Sequence changes in a nanobody designed against a DUF4377 protein

The target was a DUF4377 domain-containing protein from Flavobacteriaceae.

Target sequence: MKNAILLLLAALIFSCSATDESITSEEVDLAVDHYKTTSAYNGTAFVIYENGSLGDENARVYGQIDNFNFEPGYTYSLRATKTTTENAGTNTKTIRYKATSMDSRQAVRPDAEFRIPMIKFINGRGMATFIRRQADSTFILGNEIPFKCNYFCPDLDRAIEQKNEVTGIFKHGPDGSYLLMSLLD

Starting nanobody, numbered sequentially: EVQLVESGGGLVQPGGSLRLSCTTSTSISGFDVLGWYRQAPGKQRELVASISFYGVTKYADSMKGRFTISRDNARNTVFLEMNNLTTEDTAVYYCNARPEGPNGGYEVYWGQGTQVTVSS

Here is the predicted structure of the unmutated complex.
């Protein structure tokens, strides 16, 4: 009698209400690329690969990492807590990373090139620009990272004015800045 | 609202070829990754091929060399060319699009699917 009542109460408790929100946490290994890219949500974002997927451009995610001291020009291996919040009622998903340790870092070649979209279409928002001129030879990326526009400064002005999609090929410059090496499309 | 519309499915004999198309209602340059998935009866949905914003392709191991994914930004279309089809390729093929989401997440959009049937 008492054990049967306790089992029924436990079953009722487990089958009680469900929430629209699901929060999970797990430990993951992250590889973080040596540069930051543009982000529709934060201006800039880290380029992140989970669990040994470094270099797989189809597996990368763009995001923020709490408790992480980033230096441009290094790839990083981190241990991190990944917290995923899903809300079925709003059909939304949020992922947060918090670094728990840095396992290693490796400098890239000084001439390593990387691609960053500077003007791109954002679903729900339209064509958006992530660059702004600061001076005769410099722009700022995502309100954070200055870059020298070199011979492309007029092309960037025109692309902003006309809302043309543009992606740049960059390399690392001094003091965490970038150097624009060429334009795509 | 983003919409993905697949076409090009149908009945084909073993060894045959098909080209699938997926047209998006918005610019495909607004997605970080576009791809094709398939689901055979009684099986889970699986990745076939994907293509990044920059045009970098990825294929499931069993499709490599037989299938080709490509994109045409001007037409807002992603393609899957399928060659040397076998009965094991019979499935519903789904277009998939992933834009950037908040804080390292993403949103996923699916098409309605197009049936591919490989039968003699």
């Amino acid at each position: 009698m008492k054990n049967a009542i306790l089992l029924l109460l436990a079953a009722l408790i487990f089958s009680c209400s469900a929430t629209d929100e699901s929060i999970t946490s797990e430990e993951v290994d992250l590889a973080v690329d040596h540069y930051k890219t543009t982000s529709a949500y934060n201006g800039t974002a880290f380029v992140i690969y989970e669990n040994g997927s470094l270099g797989d451009e189809n597996a990368r995610v763009y995001g923020q990492i709490d408790n992480f001291n980033f230096e441009p020009g290094y790839t990083y291996s981190l241990r991190a807590t990944k917290t995923t919040t899903e809300n079925a009622g709003t059909n939304t998903k949020t992922i947060r990373y918090k670094a728990t340790s840095m396992d290693s870092r490796q400098a890239v070649r000084p001439d390593a090139e990387f691609r960053i979209p500077m003007i791109k279409f954002i679903n729900g928002r339209g064509m958006a620009t992530f660059i702004r001129r600061q001076a005769d030879s410099t722009f700022i990326l995502g309100n954070e990272i200055p870059f020298k526009c070199n011979y492309f400064c007029p092309d960037l002005d025109r692309a902003i004015e006309q809302k043309n999609e543009v992606t740049g090929i960059f390399k690392h410059g001094p003091d965490g800045s970038y150097l624009l090496m060429s334009l795509l499309d | 609202e983003v919409q993905l519309v697949e076409s090009g499915g149908g009945l084909v004999q073993p060894g045959g070829s098909l080209r699938l198309s997926c047209t998006t209602s918005t610019s495909i340059s607004g997605f970080d990754v576009l791809g094709w998935y398939r689901q055979a009866p009684g099986k889970q949905r699986e990745l076939v091929a994907s293509i990044s914003f920059y045009g970098v392709t990825k294929y499931a191991d069993s499709m490599k060399g037989r299938f080709t994914i490509s994109r045409d930004n001007a037409r807002n279309t992603v393609f899957l060319e399928m060659n040397n089809l076998t009965t094991e390729d019979t499935a519903v093929y789904y277009c998939n699009a992933r834009p950037e989401g908040p804080n390292g997440g993403y949103e996923v959009y699916w098409g309605q699917g197009t049936q591919v049937t490989v039968s003699s």

All structures and effects on binding were computed, not measured in experiments.

Applied to the starting binder, Glu100Leu in CDR3 was predicted to be severely detrimental to binding. Glu100 had hydrogen-bonded to the target's Ser39 and Ala40 backbone while resting against Tyr41. The mutant could not be placed reliably on the target. Leucine's side chain cannot form hydrogen bonds, which probably made it a poor fit for this loop. The change was dropped.

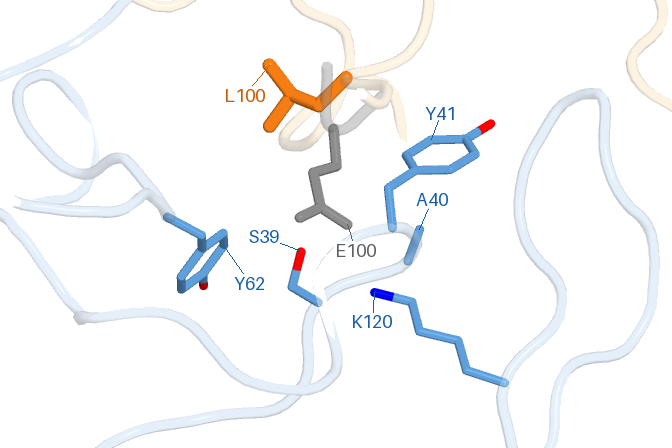
Glu100Leu near target Ser39, Ala40 and Tyr41, with the old side chain gray, the new one orange and target residues blue. Only one of the repeated predictions is pictured each time, with dashes for its possible hydrogen bonds; some don't hold up in repeat predictions, and the text doesn't count them.

All told, the CDR3 mutant Tyr106Leu was expected to bind more weakly than the parent sequence. Tyrosine had only grazed target Lys93, whereas leucine lay against Val61 and Ile95. That hydrophobic pairing looked reasonable, so the contacts did not explain the decline. Tyr106 stayed.

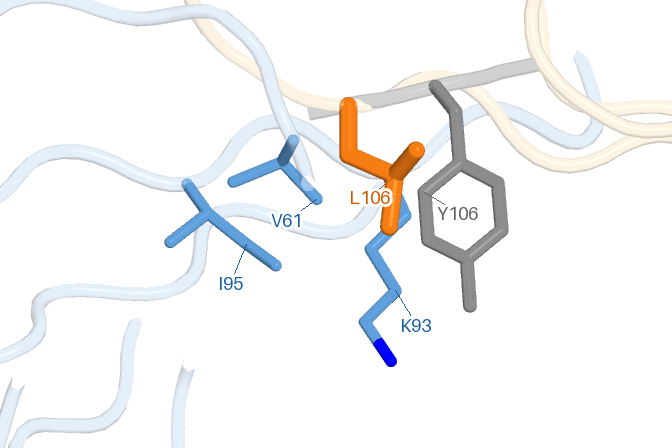
Tyr106Leu with target Val61, Lys93 and Ile95.

The predicted verdict on Val33Asn, in CDR1, was that it stabilized binding. Valine had rested against target Asn58, while asparagine hydrogen-bonded to the backbone of Glu57 and Arg60. A small amide probably suited the exposed backbone of this loop. The binder's Asp32 also gained a salt bridge to target Arg60 and a hydrogen bond to Tyr62, though it approached the like-charged Glu57, and binder Val56 lost its backbone bond to Asn58. This mutant became the parent sequence.

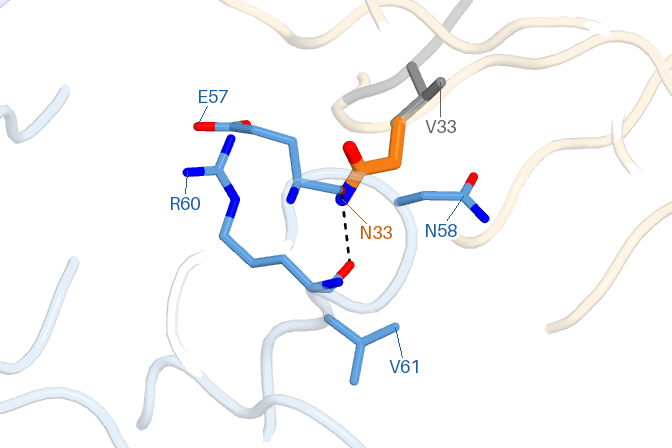
Val33Asn with target Glu57, Asn58 and Arg60.

Modelled binding under Ser29Asn and Asp32Asn in CDR1, together with Glu100Tyr, was heavily impaired. Ser29 had been marginal, but Asp32 had paired with target Arg60 and Tyr62, and Glu100 with Ser39 and Ala40. No dependable pose emerged. Removing both carboxylates may have cost too much polar anchoring, although the individual effects could not be separated. All three changes were discarded.

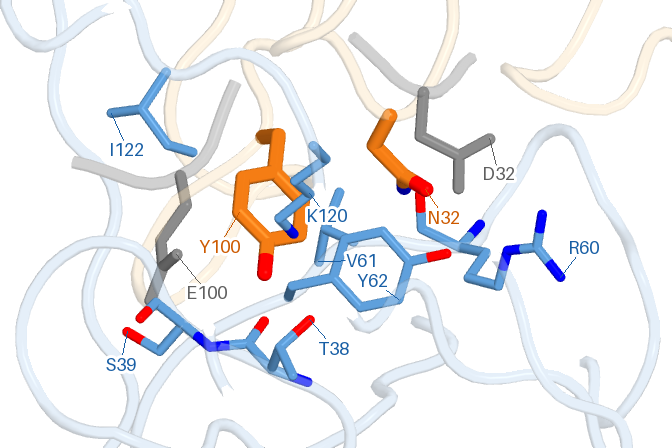
Glu100Tyr and Asp32Asn, with the mutant laid onto the earlier design's pose, near target Ser39, Arg60 and Tyr62.

Binding-wise, the CDR3 mutant Pro99Met was predicted to be improved. Proline had made no lasting contact, whereas the longer, flexible methionine reached target Asn123. The binder's Asn33 and the backbones of Ser52 and Val56 also gained hydrogen bonds to target Asn58, while Asp32 lost its bonds to Arg60 and Tyr62 and moved away from Glu57. The benefit may have come from this resettling as well as the new packing. Met99 entered the parent sequence.

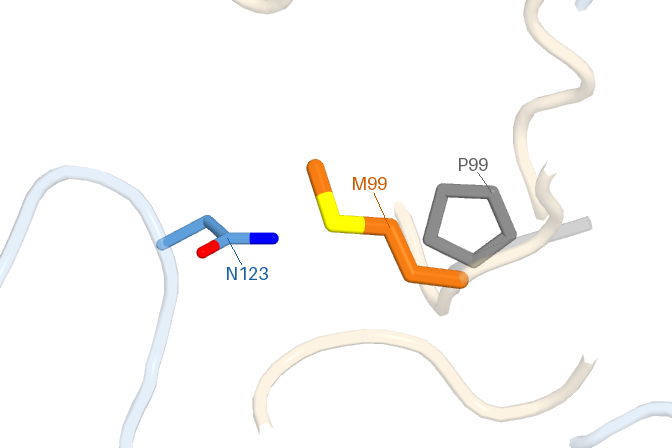
Pro99Met with target Asn123.

Introducing Gly30Lys into CDR1 was computed to be highly detrimental to binding. Glycine had sat at the edge of target Phe121 and Asn123. Lysine lay against Asn123, but binder Met99 lost its contact there, and Ser52 and Val56 lost their backbone bonds to target Asn58. A long, charged side chain seemed to disturb the surrounding fit, and it was not kept.

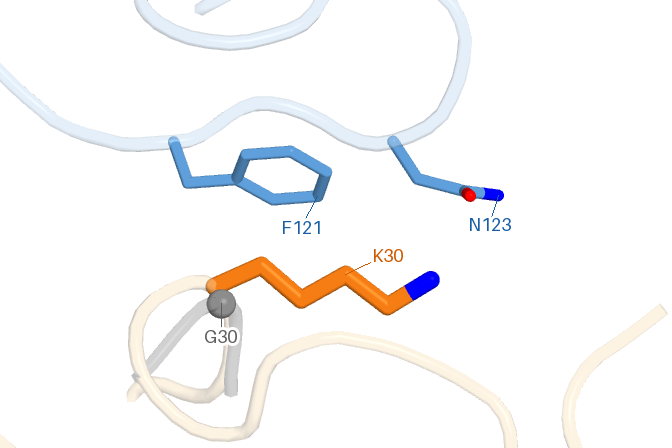
Gly30Lys with target Phe121 and Asn123.

Overall, the mutant combining Ser29Arg in CDR1 with Tyr54Phe in CDR2 was expected to bind more strongly. Arginine replaced serine's hydrogen bond to target Glu165 with a salt bridge and also lay against Phe121. Phenylalanine kept tyrosine's contacts with target Glu57, Arg115 and Thr167 and added Pro117. Charge pairing and nonpolar packing were both plausible contributors, but neither was tested alone. Both changes joined the parent sequence.

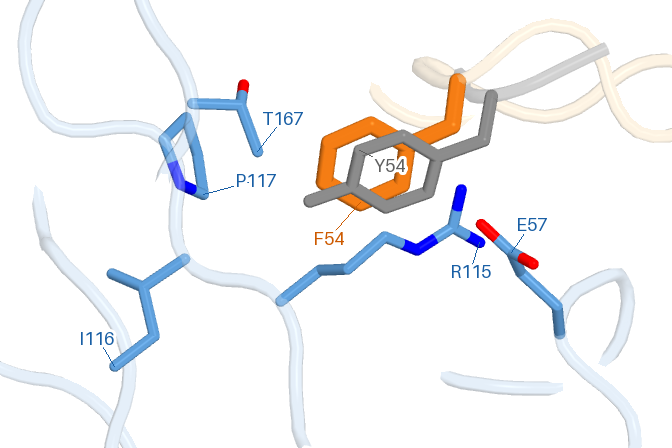
Tyr54Phe with target Glu57, Arg115, Pro117 and Thr167.

For Asn33Val with Val108Phe in CDR3, the computed verdict was roughly neutral for binding. Restoring valine traded hydrogen bonds to target Asn58 for simple packing. At position 108, the backbone pairing shifted from target Lys93 to Asn91, which the new ring also touched. Binder Tyr106 moved from target Val61 to Lys93, and Gly104 lost its backbone bond to Gln64. CDR3 appeared to have slid along the target strand, with gains and losses perhaps cancelling. The parent sequence was retained.

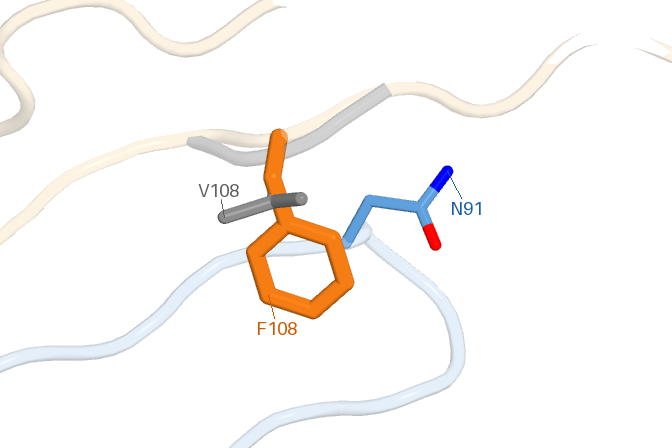
Val108Phe, with the old binder laid onto the new pose, beside target Asn91.

Predicted binding under Gly30Ser was essentially preserved. Like glycine, serine only skimmed the target around Phe121 and Asn123, although binder Asp32 gained a salt bridge to target Lys120. Set beside the lysine result, this suggested that position 30 tolerated a small, uncharged side chain. Gly30 was kept.

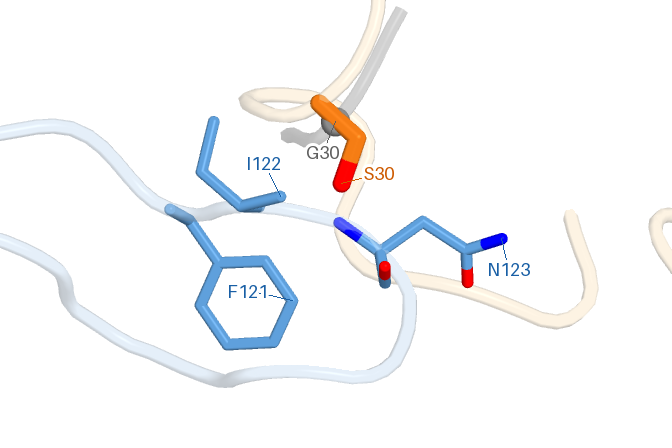
Gly30Ser with target Phe121, Ile122 and Asn123.

In binding terms, the mutant with Asp32Ile and Phe54Gln was modelled as greatly impaired. Isoleucine extended aspartate's contact with target Tyr62 to Arg60 and Val61, but glutamine kept only Arg115 from the patch phenylalanine had covered. Hydrogen bonds from binder Asn33 to target Asn58 and from binder Arg98 to the Arg60 backbone disappeared, as did Glu100's packing on target Tyr41. Either the missing ring or the branched isoleucine could have been responsible. Neither was adopted.

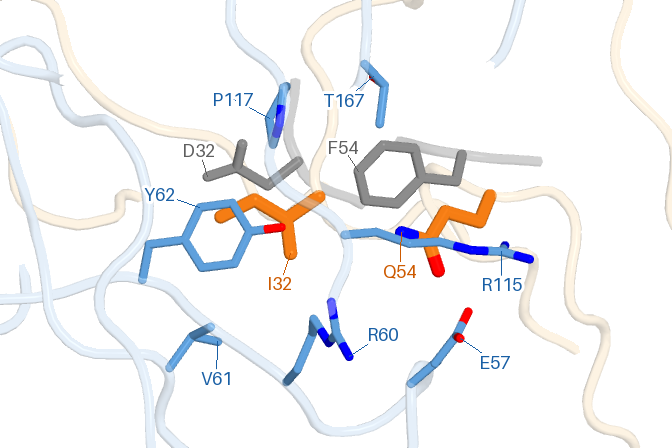
Phe54Gln and Asp32Ile with target Arg60, Tyr62, Arg115 and Pro117.

Applied to CDR3, Pro102Val was predicted to be about neutral for binding. Both residues rested against target Tyr41, suggesting that a compact nonpolar side chain was enough without proline's ring. The parent sequence kept Pro102.

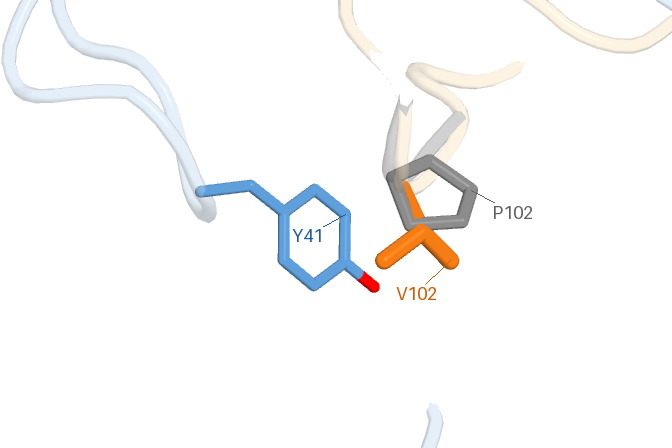
Pro102Val with target Tyr41.

Taken together, Ser52Lys and Thr57Lys in CDR2 and Arg98Lys in CDR3 were expected to make binding much weaker. Lys52 reached the backbone of target Glu57 and Arg60 but gave up serine's bonds to the Glu57 side chain and Asn58. Binder position 57, already peripheral, made no stable contact. Lys98 lacked arginine's bonds to the backbone of target Asn58 and Arg60, and binder Asn33 and Val56 also lost bonds to Asn58. This loop apparently needed well-placed hydrogen bonds more than added positive charge, though no single change could be blamed. The mutant was set aside.

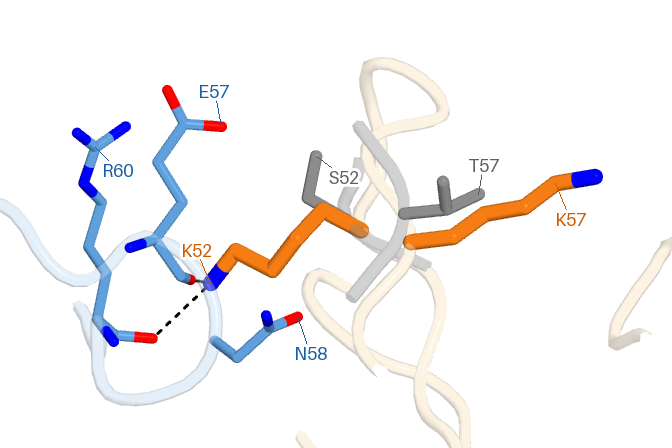
Ser52Lys and Thr57Lys with target Glu57, Asn58 and Arg60.

The modelled verdict on Glu100Tyr alone was that it strongly destabilized binding. The ring spread over target Ser39, Tyr62, Gly63 and Gln64, but glutamate's hydrogen bonds to Ser39 and Ala40 were gone. Binder Arg98, Gly104 and Tyr106 also lost contacts. As with leucine, hydrophobic bulk seemed unable to replace the carboxylate, so Glu100 remained.

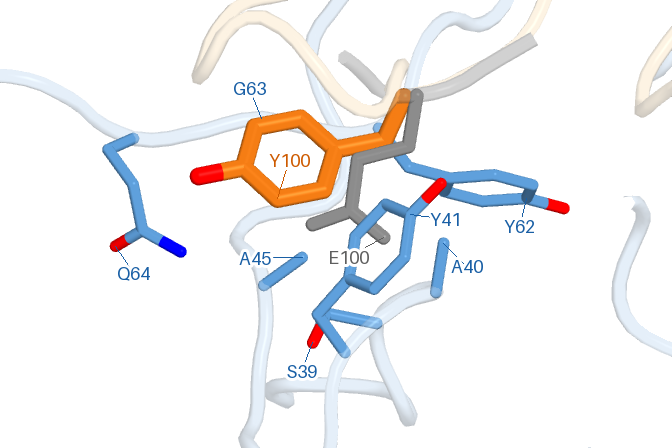
Glu100Tyr with target Ser39, Ala40, Tyr62 and Gln64.

With Gly30Ser plus the CDR3 changes Gly104Asn and Val108Phe, computed binding was more or less preserved. Ser30 touched target Phe121 and made a backbone bond to Lys120. Asn104 exchanged glycine's backbone pairing with target Gln64 for packing there and a hydrogen bond to Asn42. Phe108 lay against target Lys93, its backbone pairing again shifting to Asn91. Binder Tyr106 lost its hold on target Ile95 and Tyr97, and Arg98 left Val61, possibly offsetting the gains. The parent sequence stood.

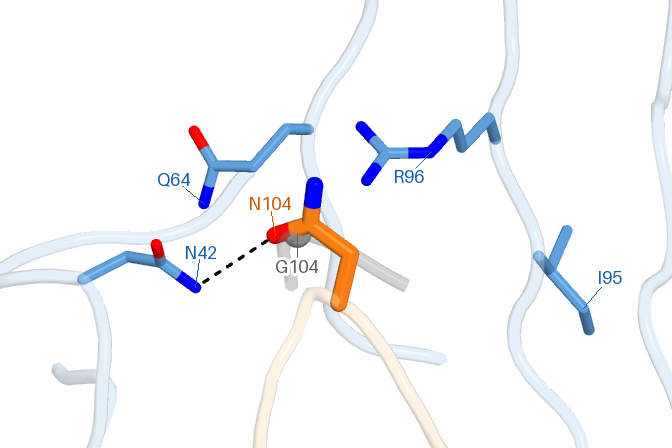
Gly104Asn with target Asn42 and Gln64.

As for binding, the CDR3 mutant Tyr109Phe was predicted to be virtually unchanged. Either ring rested on target Thr92, so the hydroxyl seemed dispensable. Binder Ser52 lost its hydrogen bond to target Glu57 without evident cost. Tyr109 was retained.

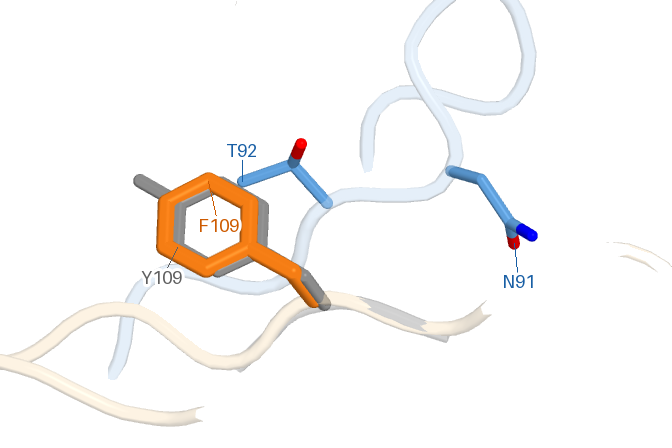
Tyr109Phe with target Asn91 and Thr92.

Applied together, Gly104Asn, Tyr106Ile and Val108Phe were predicted to benefit binding. Asn104 lay against target Gln64 in place of glycine's backbone bond. Ile106 kept tyrosine's contacts with target Val61 and Tyr97 and its backbone pairing with Ile95, and also reached Gly63. Phe108 this time stayed paired with target Lys93 while covering Lys93 and Ile95. Binder Glu100 gained packing on target Tyr62, and Phe54 left Glu57.

Asn104 and Phe108 had been neutral alongside Ser30, which hinted at a role for isoleucine without isolating it. Its beta-branched shape favors strand conformations and may have helped hold the pairing in register. Leucine, which had fared poorly here in the starting binder, lacks that shape. All three changes entered the parent sequence.

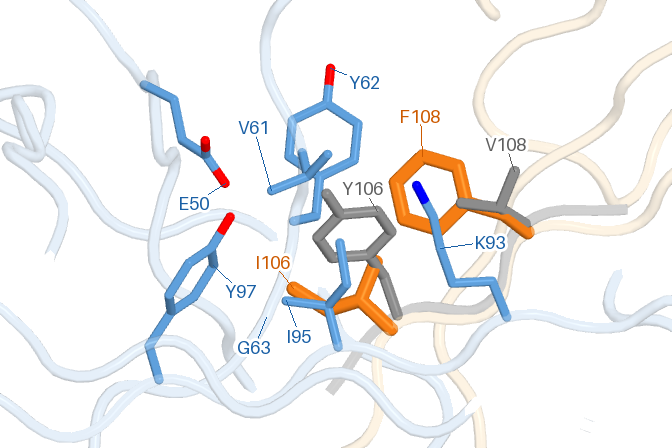
Tyr106Ile and Val108Phe with target Val61, Lys93, Ile95 and Tyr97.

On balance, the mutant with Ile51Leu in CDR2, Ile106Ser and Phe108Leu was expected to bind far more weakly. Position 51 went from grazing target Asn58 to making a backbone bond with it. Ser106, however, lost isoleucine's packing and its pairing with target Ile95, and Leu108 held Lys93 but no longer covered Ile95. Binder Trp110 lost its backbone pairing with target Asn91, and Ser27 its bond to Asn123. Reduced hydrophobic cover of the strands was a likely cause, though the changes were not separated. None was kept.

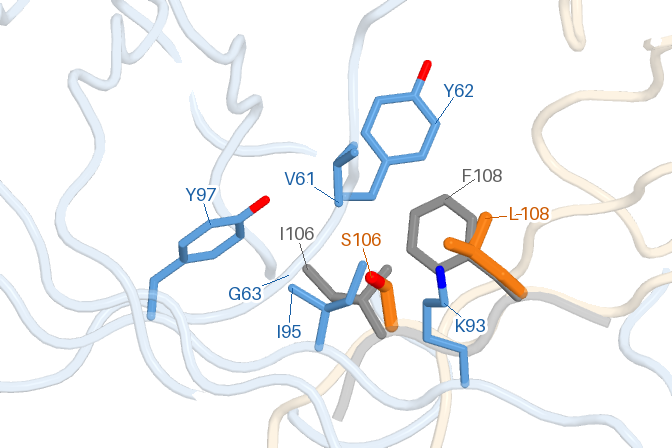
Ile106Ser and Phe108Leu with target Val61, Ile95 and Tyr97.

The predicted verdict on Asn104His was close to neutral for binding. Histidine kept the contact with target Gln64 and added a hydrogen bond to Asp66, while binder Gly111 lost its backbone bond to target Asn91. The position seemed to accept either polar side chain, and Asn104 stayed.

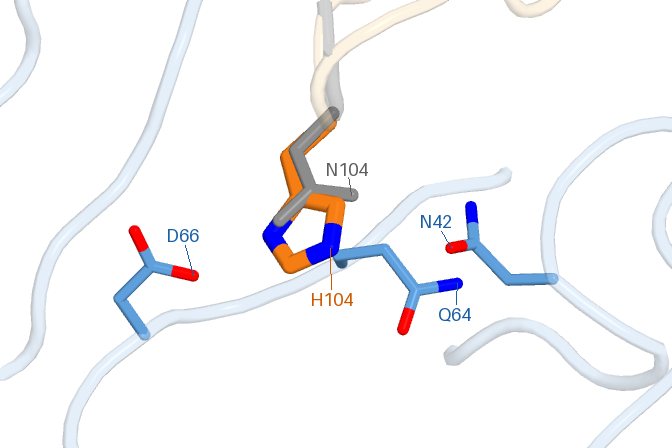
Asn104His with target Gln64 and Asp66.

The best design overall carried Ser29Arg, Val33Asn, Tyr54Phe, Pro99Met, Gly104Asn, Tyr106Ile and Val108Phe. Its interface was modelled with confidence, and its predicted binding was far better than that of the starting nanobody.

Final sequence: EVQLVESGGGLVQPGGSLRLSCTTSTSIRGFDNLGWYRQAPGKQRELVASISFFGVTKYADSMKGRFTISRDNARNTVFLEMNNLTTEDTAVYYCNARMEGPNNGIEFYWGQGTQVTVSS

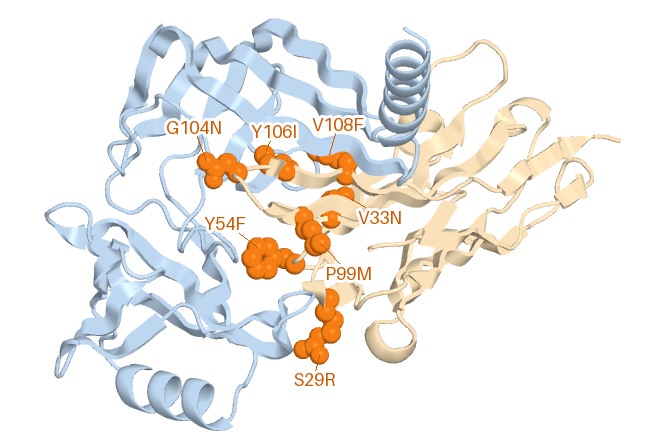
The final complex, with the target pale blue, the binder pale orange and side chains that differ from the start as orange spheres.

Against this target, the predictions favored precise hydrogen bonding to two loops. Binder Glu100 engaged target Ser39 and Tyr41, while the small polar Asn33, Ser50 and Ser52, together with Arg98, held the loop from target Glu57 to Arg60. Binder Lys58 added a salt bridge to target Asp56. They also favored a CDR3 paired as a strand with target Asn91, Lys93 and Ile95, with beta-branched Ile106 and aromatic Phe108 covering the adjacent surface. Met99 against target Asn123 was favored on its own, and Arg29 at target Glu165 in combination with an aromatic Phe54 over Pro117.

Conservative changes at binder positions 102, 104 and 109 were tolerated, as was serine at 30. The predictions argued against leucine or tyrosine at 100, lysine at 30 and, in the starting binder, leucine at 106. They also disfavored combinations that replaced Asp32, stripped hydrophobic bulk from 54, 106 or 108, or put lysines around the target's Asn58 loop. A new contact was seldom enough when the surrounding hydrogen bonds were lost.